The target is actin-related protein 2/3 complex subunit 3.

Target sequence: MAYHSNLLSDKVIGNLAILPVKTKVKGPATMPDDATGHDIIDEALYYFKANVFFQSYEIKNETDRLFIHLTLFISECLKKLAKCGDKNQATQEIYKLAVYNVSIPGELGFGLKSIFAKPSSSSDAGKHQGNPNNDLRFVSEFLRSYLTQVRQECGQRVCTKVFFNTEDGKPSKWWISFAKRKFIG

Starting binder sequence: QETIDFLNNPNAEAAQRIILRYQALPDPLKDEYDRLKALGVPKSSPRRKAIAARIDELEEQGMDELRQ

Here is the predicted structure of the unmutated complex.
């Protein structure tokens, strides 16, 4: 059985849970009340290898949408890192991946679009008052900013883990072997 | 209700157990490595190098089990 997040959020925008993140990256995420605890990125990284072996992942709530988005992003990071020769190159490539052309639900984009339902105007209108076109723009801008922030922080943590203890500066095989969501010897 | 499909492995439950075991085995070593780093012990020191080598050994053992 695939692992799910144990984190709770009372904030949902565009069918995506908006969870606090331990980060210095600029963006709309708040800092968790307990900075020593695990955030959603810690959970996604911890369960990544265990979860990528399962055929399906049932989306039970809005936190699961964020959780699986991060899981897929980690997979893309690992594909890039498999081709990087050192941590400096890796940091640059992962930053580009994190910020380039971030897709939200309802936008044409490979992999990420299929995870998220399009934002609901009724759900989003409860959190933002104004012109209906402005409400949809606000939701889209918020989600793009939030996902970009979270992807940047996640990418930084992936780089740190992949290059944690490498004496030759090369990426850890204990990570990059899981890049295609199945183990390759 | 939404479902996202991953590529499936028929032995997924066994692989999951192996992965979690070999994620946990190096944890004390990773904690000691981080403690030495916080104390200012250089990465080149024999102590940090020995810990790093042991972590690599455990991770290789995990990969070997997964290949079976």
């Amino acid at each position: 059985m695939a692992y799910h997040s144990n984190l709770l959020s009372d904030k949902v925008i565009g069918n995506l849970a908006i969870l606090p993140v331990k980060t210095k990256v600029k963006g709309p995420a708040t800092m968790p009340d307990d900075a020593t605890g695990h955030d959603i990125i810690d959970e996604a990284l911890y369960y990544f290898k265990a979860n990528v072996f399962f055929q399906s992942y049932e989306i039970k709530n809005e936190t699961d949408r964020l959780f699986i988005h991060l899981t897929l992003f980690i997979s893309e990071c690992l594909k890039k890192l498999a081709k990087c020769g050192d941590k400096n190159q890796a940091t640059q490539e992962i930053y580009k991946l994190a910020v380039y052309n971030v897709s939200i639900p309802g936008e044409l984009g490979f992999g990420l679009k299929s995870i998220f339902a399009k934002p609901s105007s009724s759900s989003d209108a409860g959190k933002h008052q104004g012109n209906p076109n402005n409400d949809l723009r606000f939701v889209s801008e918020f989600l793009r900013s939030y996902l970009t922030q979270v992807r940047q922080e996640c990418g930084q943590r992936v780089c740190t883990k992949v290059f944690f203890n490498t004496e030759d500066g090369k990426p850890s095989k204990w990570w990059i072997s899981f890049a295609k969501r199945k183990f390759i010897g | 209700q939404e479902t996202i499909d991953f590529l499936n492995n028929p032995n997924a439950e066994a692989a999951q157990r192996i992965i979690l075991r070999y994620q946990a085995l190096p944890d004390p070593l990773k904690d000691e490595y981080d403690r030495l780093k916080a104390l200012g012990v250089p990465k080149s020191s024999p102590r940090r190098k020995a810990i790093a080598a042991r972590i690599d050994e455990l991770e290789e053992q995990g990969m070997d089990e997964l290949r079976q």

Every structure here is a computed model, so read each effect on binding as a prediction rather than a measurement.

Problem: What does E13I+L66E do to the starting binder?

Solution: It is predicted to destabilize the complex. Binder Glu13 hydrogen-bonds to the backbone of target Met1, and binder Leu66 rests against target Phe178 and Phe183. The candidate has no reliable pose. Losing the hydrogen bond or placing a charge beside aromatic rings could be responsible.

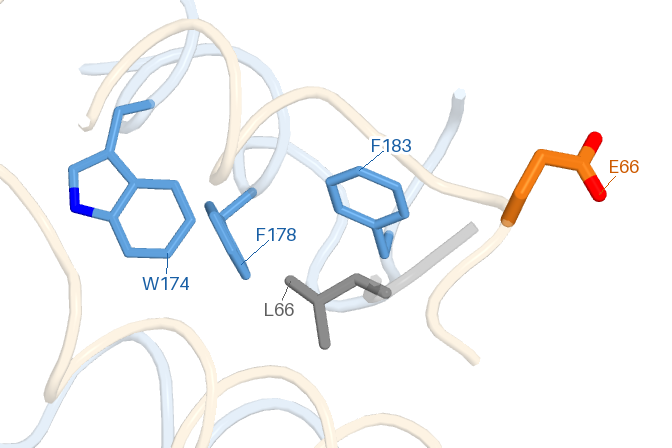
L66E overlaid on the earlier pose near target Trp174, Phe178 and Phe183, with the old side chain gray, the new one orange and target residues blue. Each close-up shows one of several predicted models, with close polar atoms joined by dashes; the text goes by what most predictions agree on, which may be fewer bonds.

Problem: How does K43F+D56G compare with the parent sequence?

Solution: The pair is predicted to be harmless. In a binder loop, Phe43 trades lysine's faint contact with target Thr166 for packing on Glu167. Binder position 56 only grazes target Asn165 either way. The parent sequence stays.

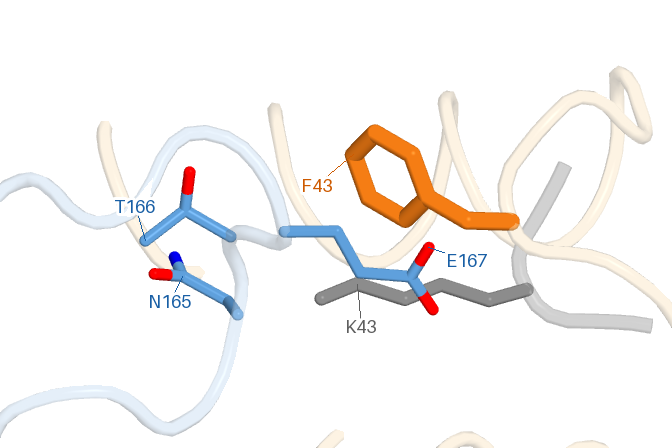
K43F beside target Asn165, Thr166 and Glu167.

Problem: What follows from I4K+E13V?

Solution: Predicted binding is about unchanged, and neither mutation is kept. The binder shifts: position 4 loses its backbone hydrogen bond to target Tyr57 and its packing on Ile68 and Ile115, while binder Val13 merely brushes target Met1. Binder Glu2 also releases target Ile59 and Arg65, suggesting that these N-terminal contacts are dispensable.

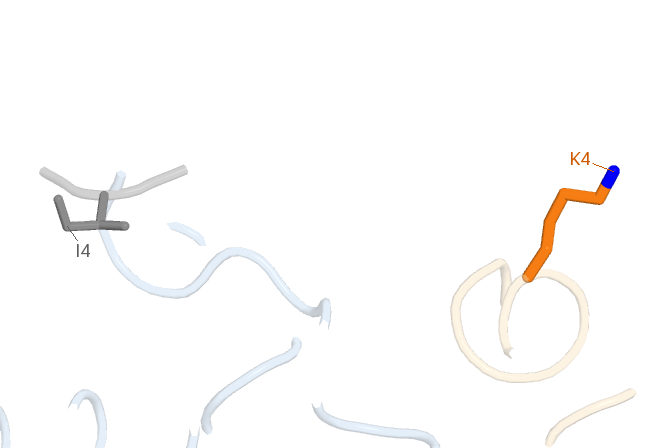
I4K, with the old binder overlaid on the new pose and no target residue near enough to draw.

Problem: What is the effect of F6I+A12P?

Solution: The modelled interface improves greatly, and this becomes the parent sequence. The pose shifts, with position 6 in the binder's first helix leaving target Gln55, Tyr57, Ile68, Thr71 and Arg181 to pack on Phe53 and Phe178. Binder Glu2 loses its contacts too. In the second helix, Pro12 keeps alanine's partners, target Phe53 and Phe54. Gathering nonpolar side chains around these rings may explain the gain, though neither mutation can be credited alone.

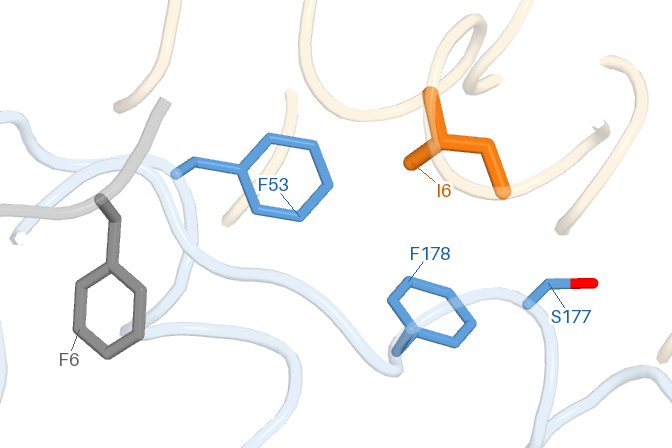
F6I near target Phe53, Ser177 and Phe178, with the old binder overlaid on the new pose.

Problem: How does I19V+M63L fare?

Solution: It is predicted to boost binding, and both mutations carry forward. The smaller binder Val19 gives up target Trp174 but keeps Lys49, Ala50, Phe53 and Phe178. In the binder's third helix, Leu63 adds target Lys173 to methionine's partners, Trp174 and Phe178. Binder Gln23 also gains packing on target Tyr46, so the helices may sit more snugly.

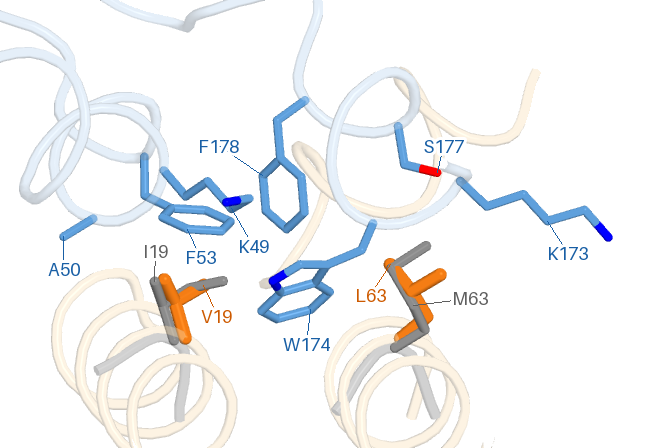
I19V+M63L among target Lys49, Ala50, Phe53, Lys173, Trp174 and Phe178.

Problem: What happens with V19I+K30F?

Solution: The modelled interface deteriorates, so the parent sequence stays. Binder Ile19 lacks valine's contact with target Ala50, while binder Phe30 meets target Phe164 just as lysine does. Valine may fit this setting better, but the second mutation leaves that uncertain.

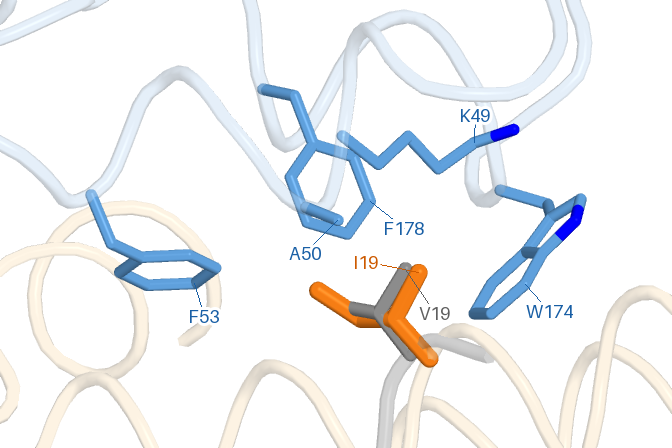
V19I near target Lys49, Ala50, Phe53, Trp174 and Phe178.

Problem: What does Q16P+E59I do?

Solution: It is predicted to destabilize the complex severely and is discarded. Binder Gln16 hydrogen-bonds to the backbones of target Met1 and Ala50, and binder Glu59 lies against target Trp174. The candidate yields no trustworthy pose. Proline cannot donate those hydrogen bonds and may also distort the helix.

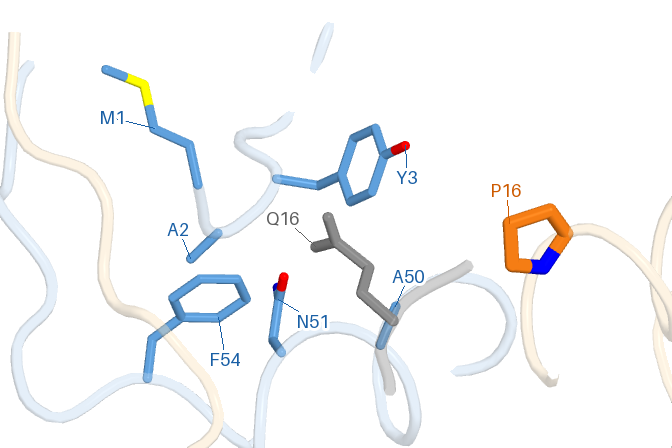
Q16P overlaid on the earlier pose near target Met1, Tyr3, Ala50 and Phe54.

Problem: How does the complex respond to I4T+L7A?

Solution: The mutations are predicted to be harmless but are not adopted. Binder position 4 has almost no contact either way. Binder Ala7 keeps target Arg181 but loses leucine's contacts with Val52, Phe53, Lys180 and Lys182. The contacts do not explain why this costs so little.

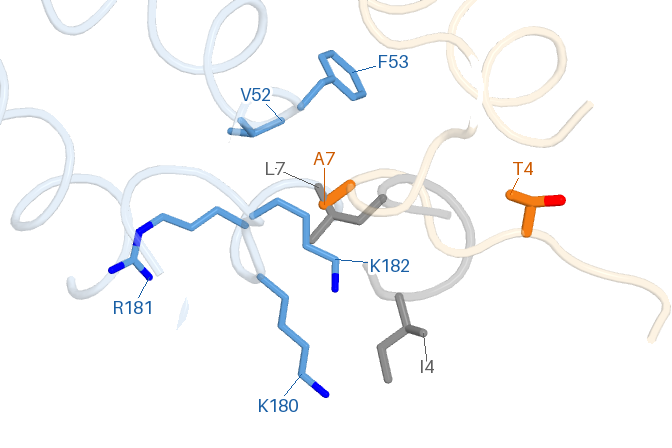
I4T+L7A near target Val52, Phe53, Lys180, Arg181 and Lys182.

Problem: What comes of E2K+Q16L?

Solution: This candidate is predicted to diminish binding sharply and is dropped. Binder position 2 loses its contact with target Ser177. Binder Leu16 still packs on target Tyr3 and Ala50, but loses Phe54 and both of glutamine's hydrogen bonds. Leaving those backbone groups without their polar partner is a plausible cost.

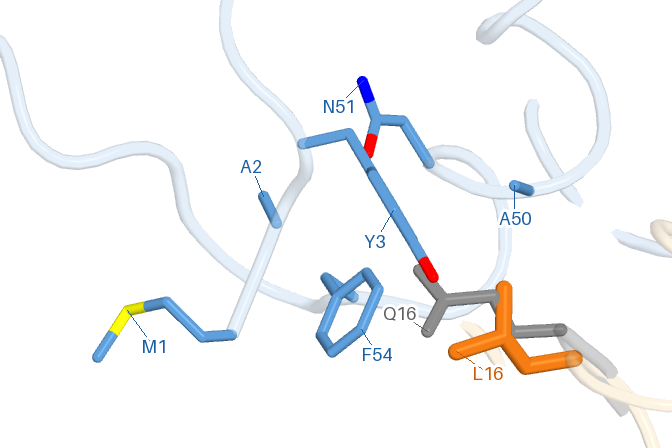
Q16L beside target Met1, Tyr3, Ala50 and Phe54.

Problem: How does P12F+K43N compare?

Solution: The modelled interface deteriorates markedly, and the parent sequence remains. The pose moves, and binder Phe12 touches target Phe53 but not Phe54, whereas proline reaches both. Binder Asn43 loses lysine's hydrogen bond to the backbone of target Thr166. A bulky ring at position 12 may push the helix out of place.

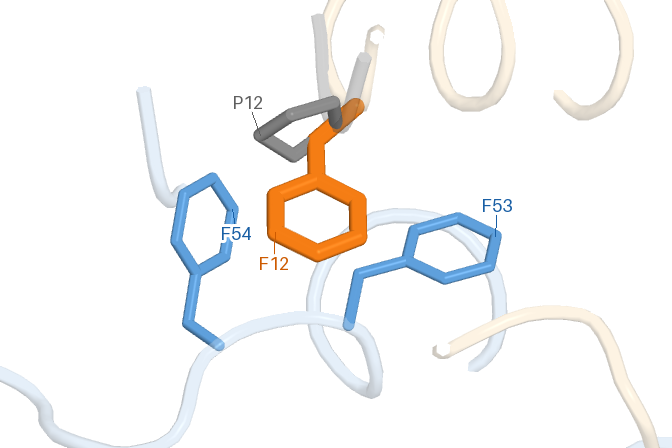
P12F beside target Phe53 and Phe54.

Problem: What is the outcome of Y33F+E59K?

Solution: The pair is predicted to be very harmful and is set aside. Binder Tyr33 packs on target Phe164 and Asn165, and binder Glu59 on target Trp174, but the candidate has no dependable pose. Either removing the hydroxyl or reversing the charge near this lysine-rich stretch of the target could be the cause.

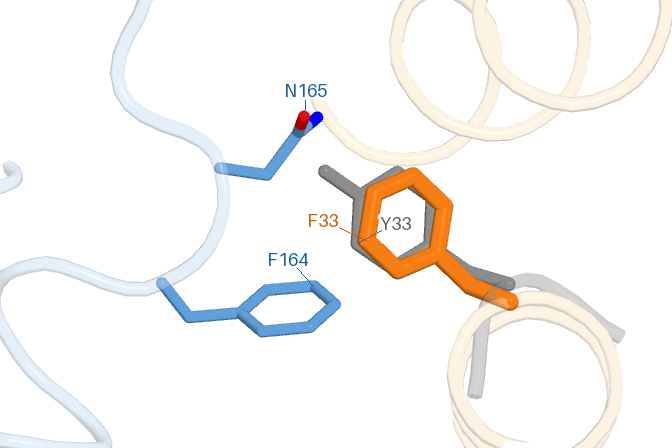
Y33F near target Phe164 and Asn165.

Problem: What does E13L+Q16M change?

Solution: Predicted binding diminishes greatly, so neither mutation is kept. Binder Leu13 scarcely reaches target Phe54, which glutamate packs against. Binder Met16 retains glutamine's packing on target Tyr3, Ala50 and Phe54 but makes neither hydrogen bond. This suggests that packing alone is not enough at position 16.

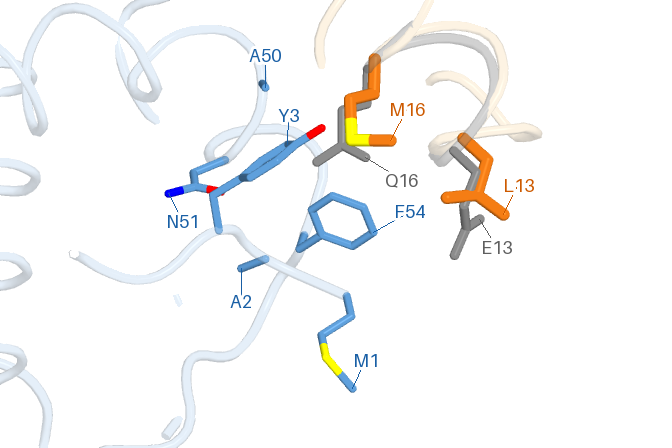
E13L+Q16M near target Met1, Tyr3, Ala50 and Phe54.

Problem: What is the effect of P26I?

Solution: It is predicted to stabilize the complex and enters the parent sequence. Pro26, in the binder's second helix, has no lasting contact, whereas Ile26 packs on target Trp174. Binder Ile55 also gains target Phe164. The added nonpolar packing probably outweighs the backbone hydrogen bonds lost by binder Thr3 and Leu7.

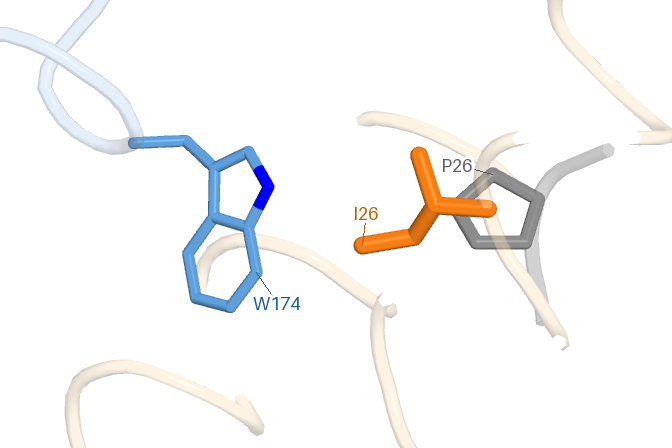
P26I beside target Trp174.

Problem: How does Q23F fare?

Solution: It is predicted to be harmful, and the parent sequence stays. Binder Phe23 keeps glutamine's packing on target Tyr46 and adds Lys49 and Trp174, but loses the hydrogen bond to the Tyr46 backbone. Binder Leu20 also slips off target Ala50. The hydrogen bond appears to be worth more than the extra packing.

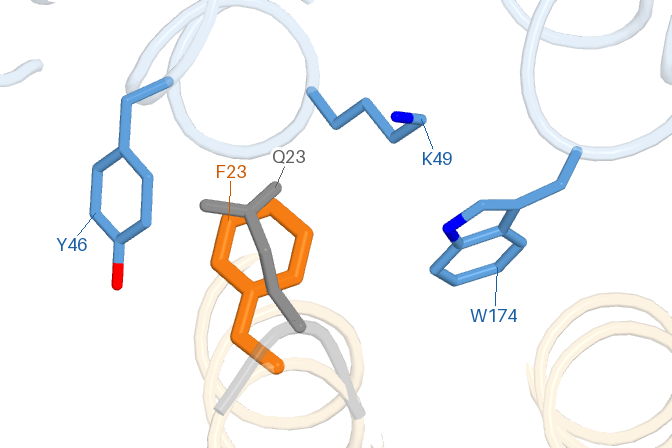
Q23F among target Tyr46, Lys49 and Trp174.

Problem: What follows from P12M+E59S?

Solution: A large deterioration of the modelled interface rules this candidate out. Binder Met12 still meets target Phe53 and Phe54, and binder Ser59 still meets target Trp174, so the contacts offer no explanation. Proline's rigidity or glutamate's charge may matter.

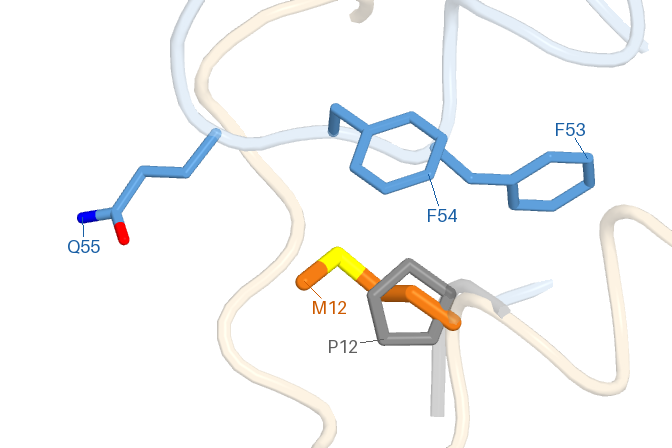
P12M near target Phe53, Phe54 and Gln55.

Problem: What does E2D do?

Solution: It is predicted to be harmless and is not carried forward. Neither acidic side chain at binder position 2 holds a stable contact, which fits the lack of change.

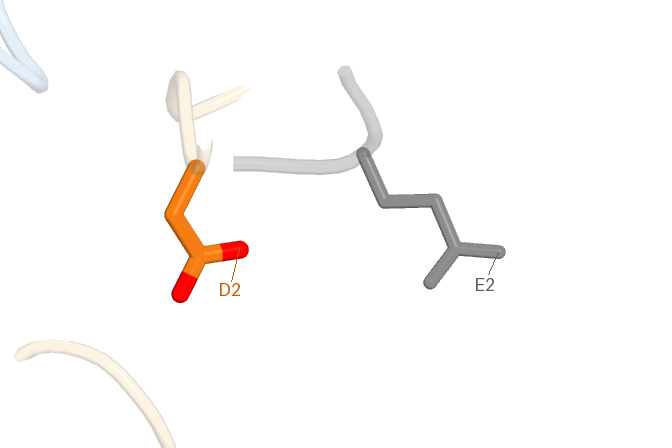
E2D, with the old binder overlaid on the new pose and no target residue near enough to draw.

Problem: How does N8Q compare?

Solution: Predicted binding stays about level, and the parent sequence is retained. Asn8, in a binder loop, only skims target Arg181, and Gln8 has no persistent partner, so little seems to be at stake.

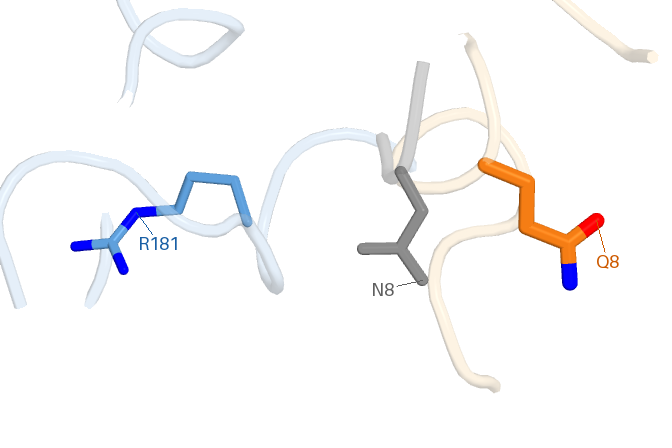
N8Q near target Arg181.

The best design carries F6I+A12P+I19V+P26I+M63L. Its interface is modelled with confidence, and it is predicted to bind far better than the start.

Final binder sequence: QETIDILNNPNPEAAQRIVLRYQALIDPLKDEYDRLKALGVPKSSPRRKAIAARIDELEEQGLDELRQ

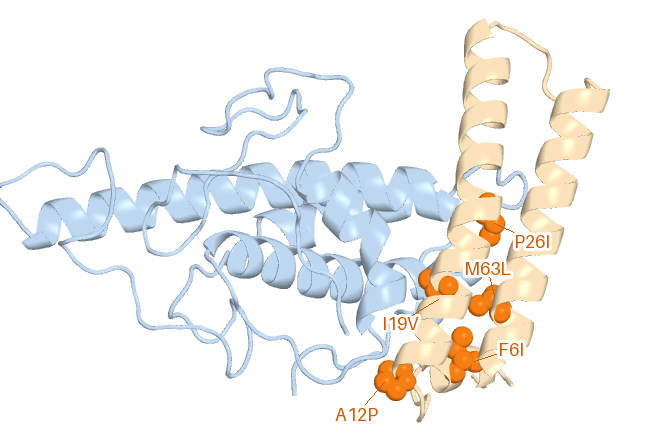
The final complex, with the target pale blue, the binder pale orange and the side chains that differ from the start as orange spheres.

The predictions favor a binder that covers the target's aromatic rings with modestly sized nonpolar side chains. Binder Pro12 covers target Phe53 and Phe54, binder Val19 and Leu66 cover target Phe53 and Phe178, and binder Ile26 and Leu63 cover target Trp174. Ile6 arrives with Pro12 but has no steady contact in the final model.

They also favor polar partners at specific spots: binder Gln16 for the target backbone at Met1 and Ala50, and binder Gln23 for that at Tyr46. At the target's Phe164 to Glu167 loop, binder Tyr33 packs and hydrogen-bonds, while binder Lys43 forms a salt bridge with target Glu167. Binder positions 2, 4 and 8 appear more tolerant.

The models argue against phenylalanine at binder position 23. They also discourage nonpolar residues at 16, bulky ones at 12, a negative charge at 66 and replacing Glu59, although those mutations are only tested in pairs.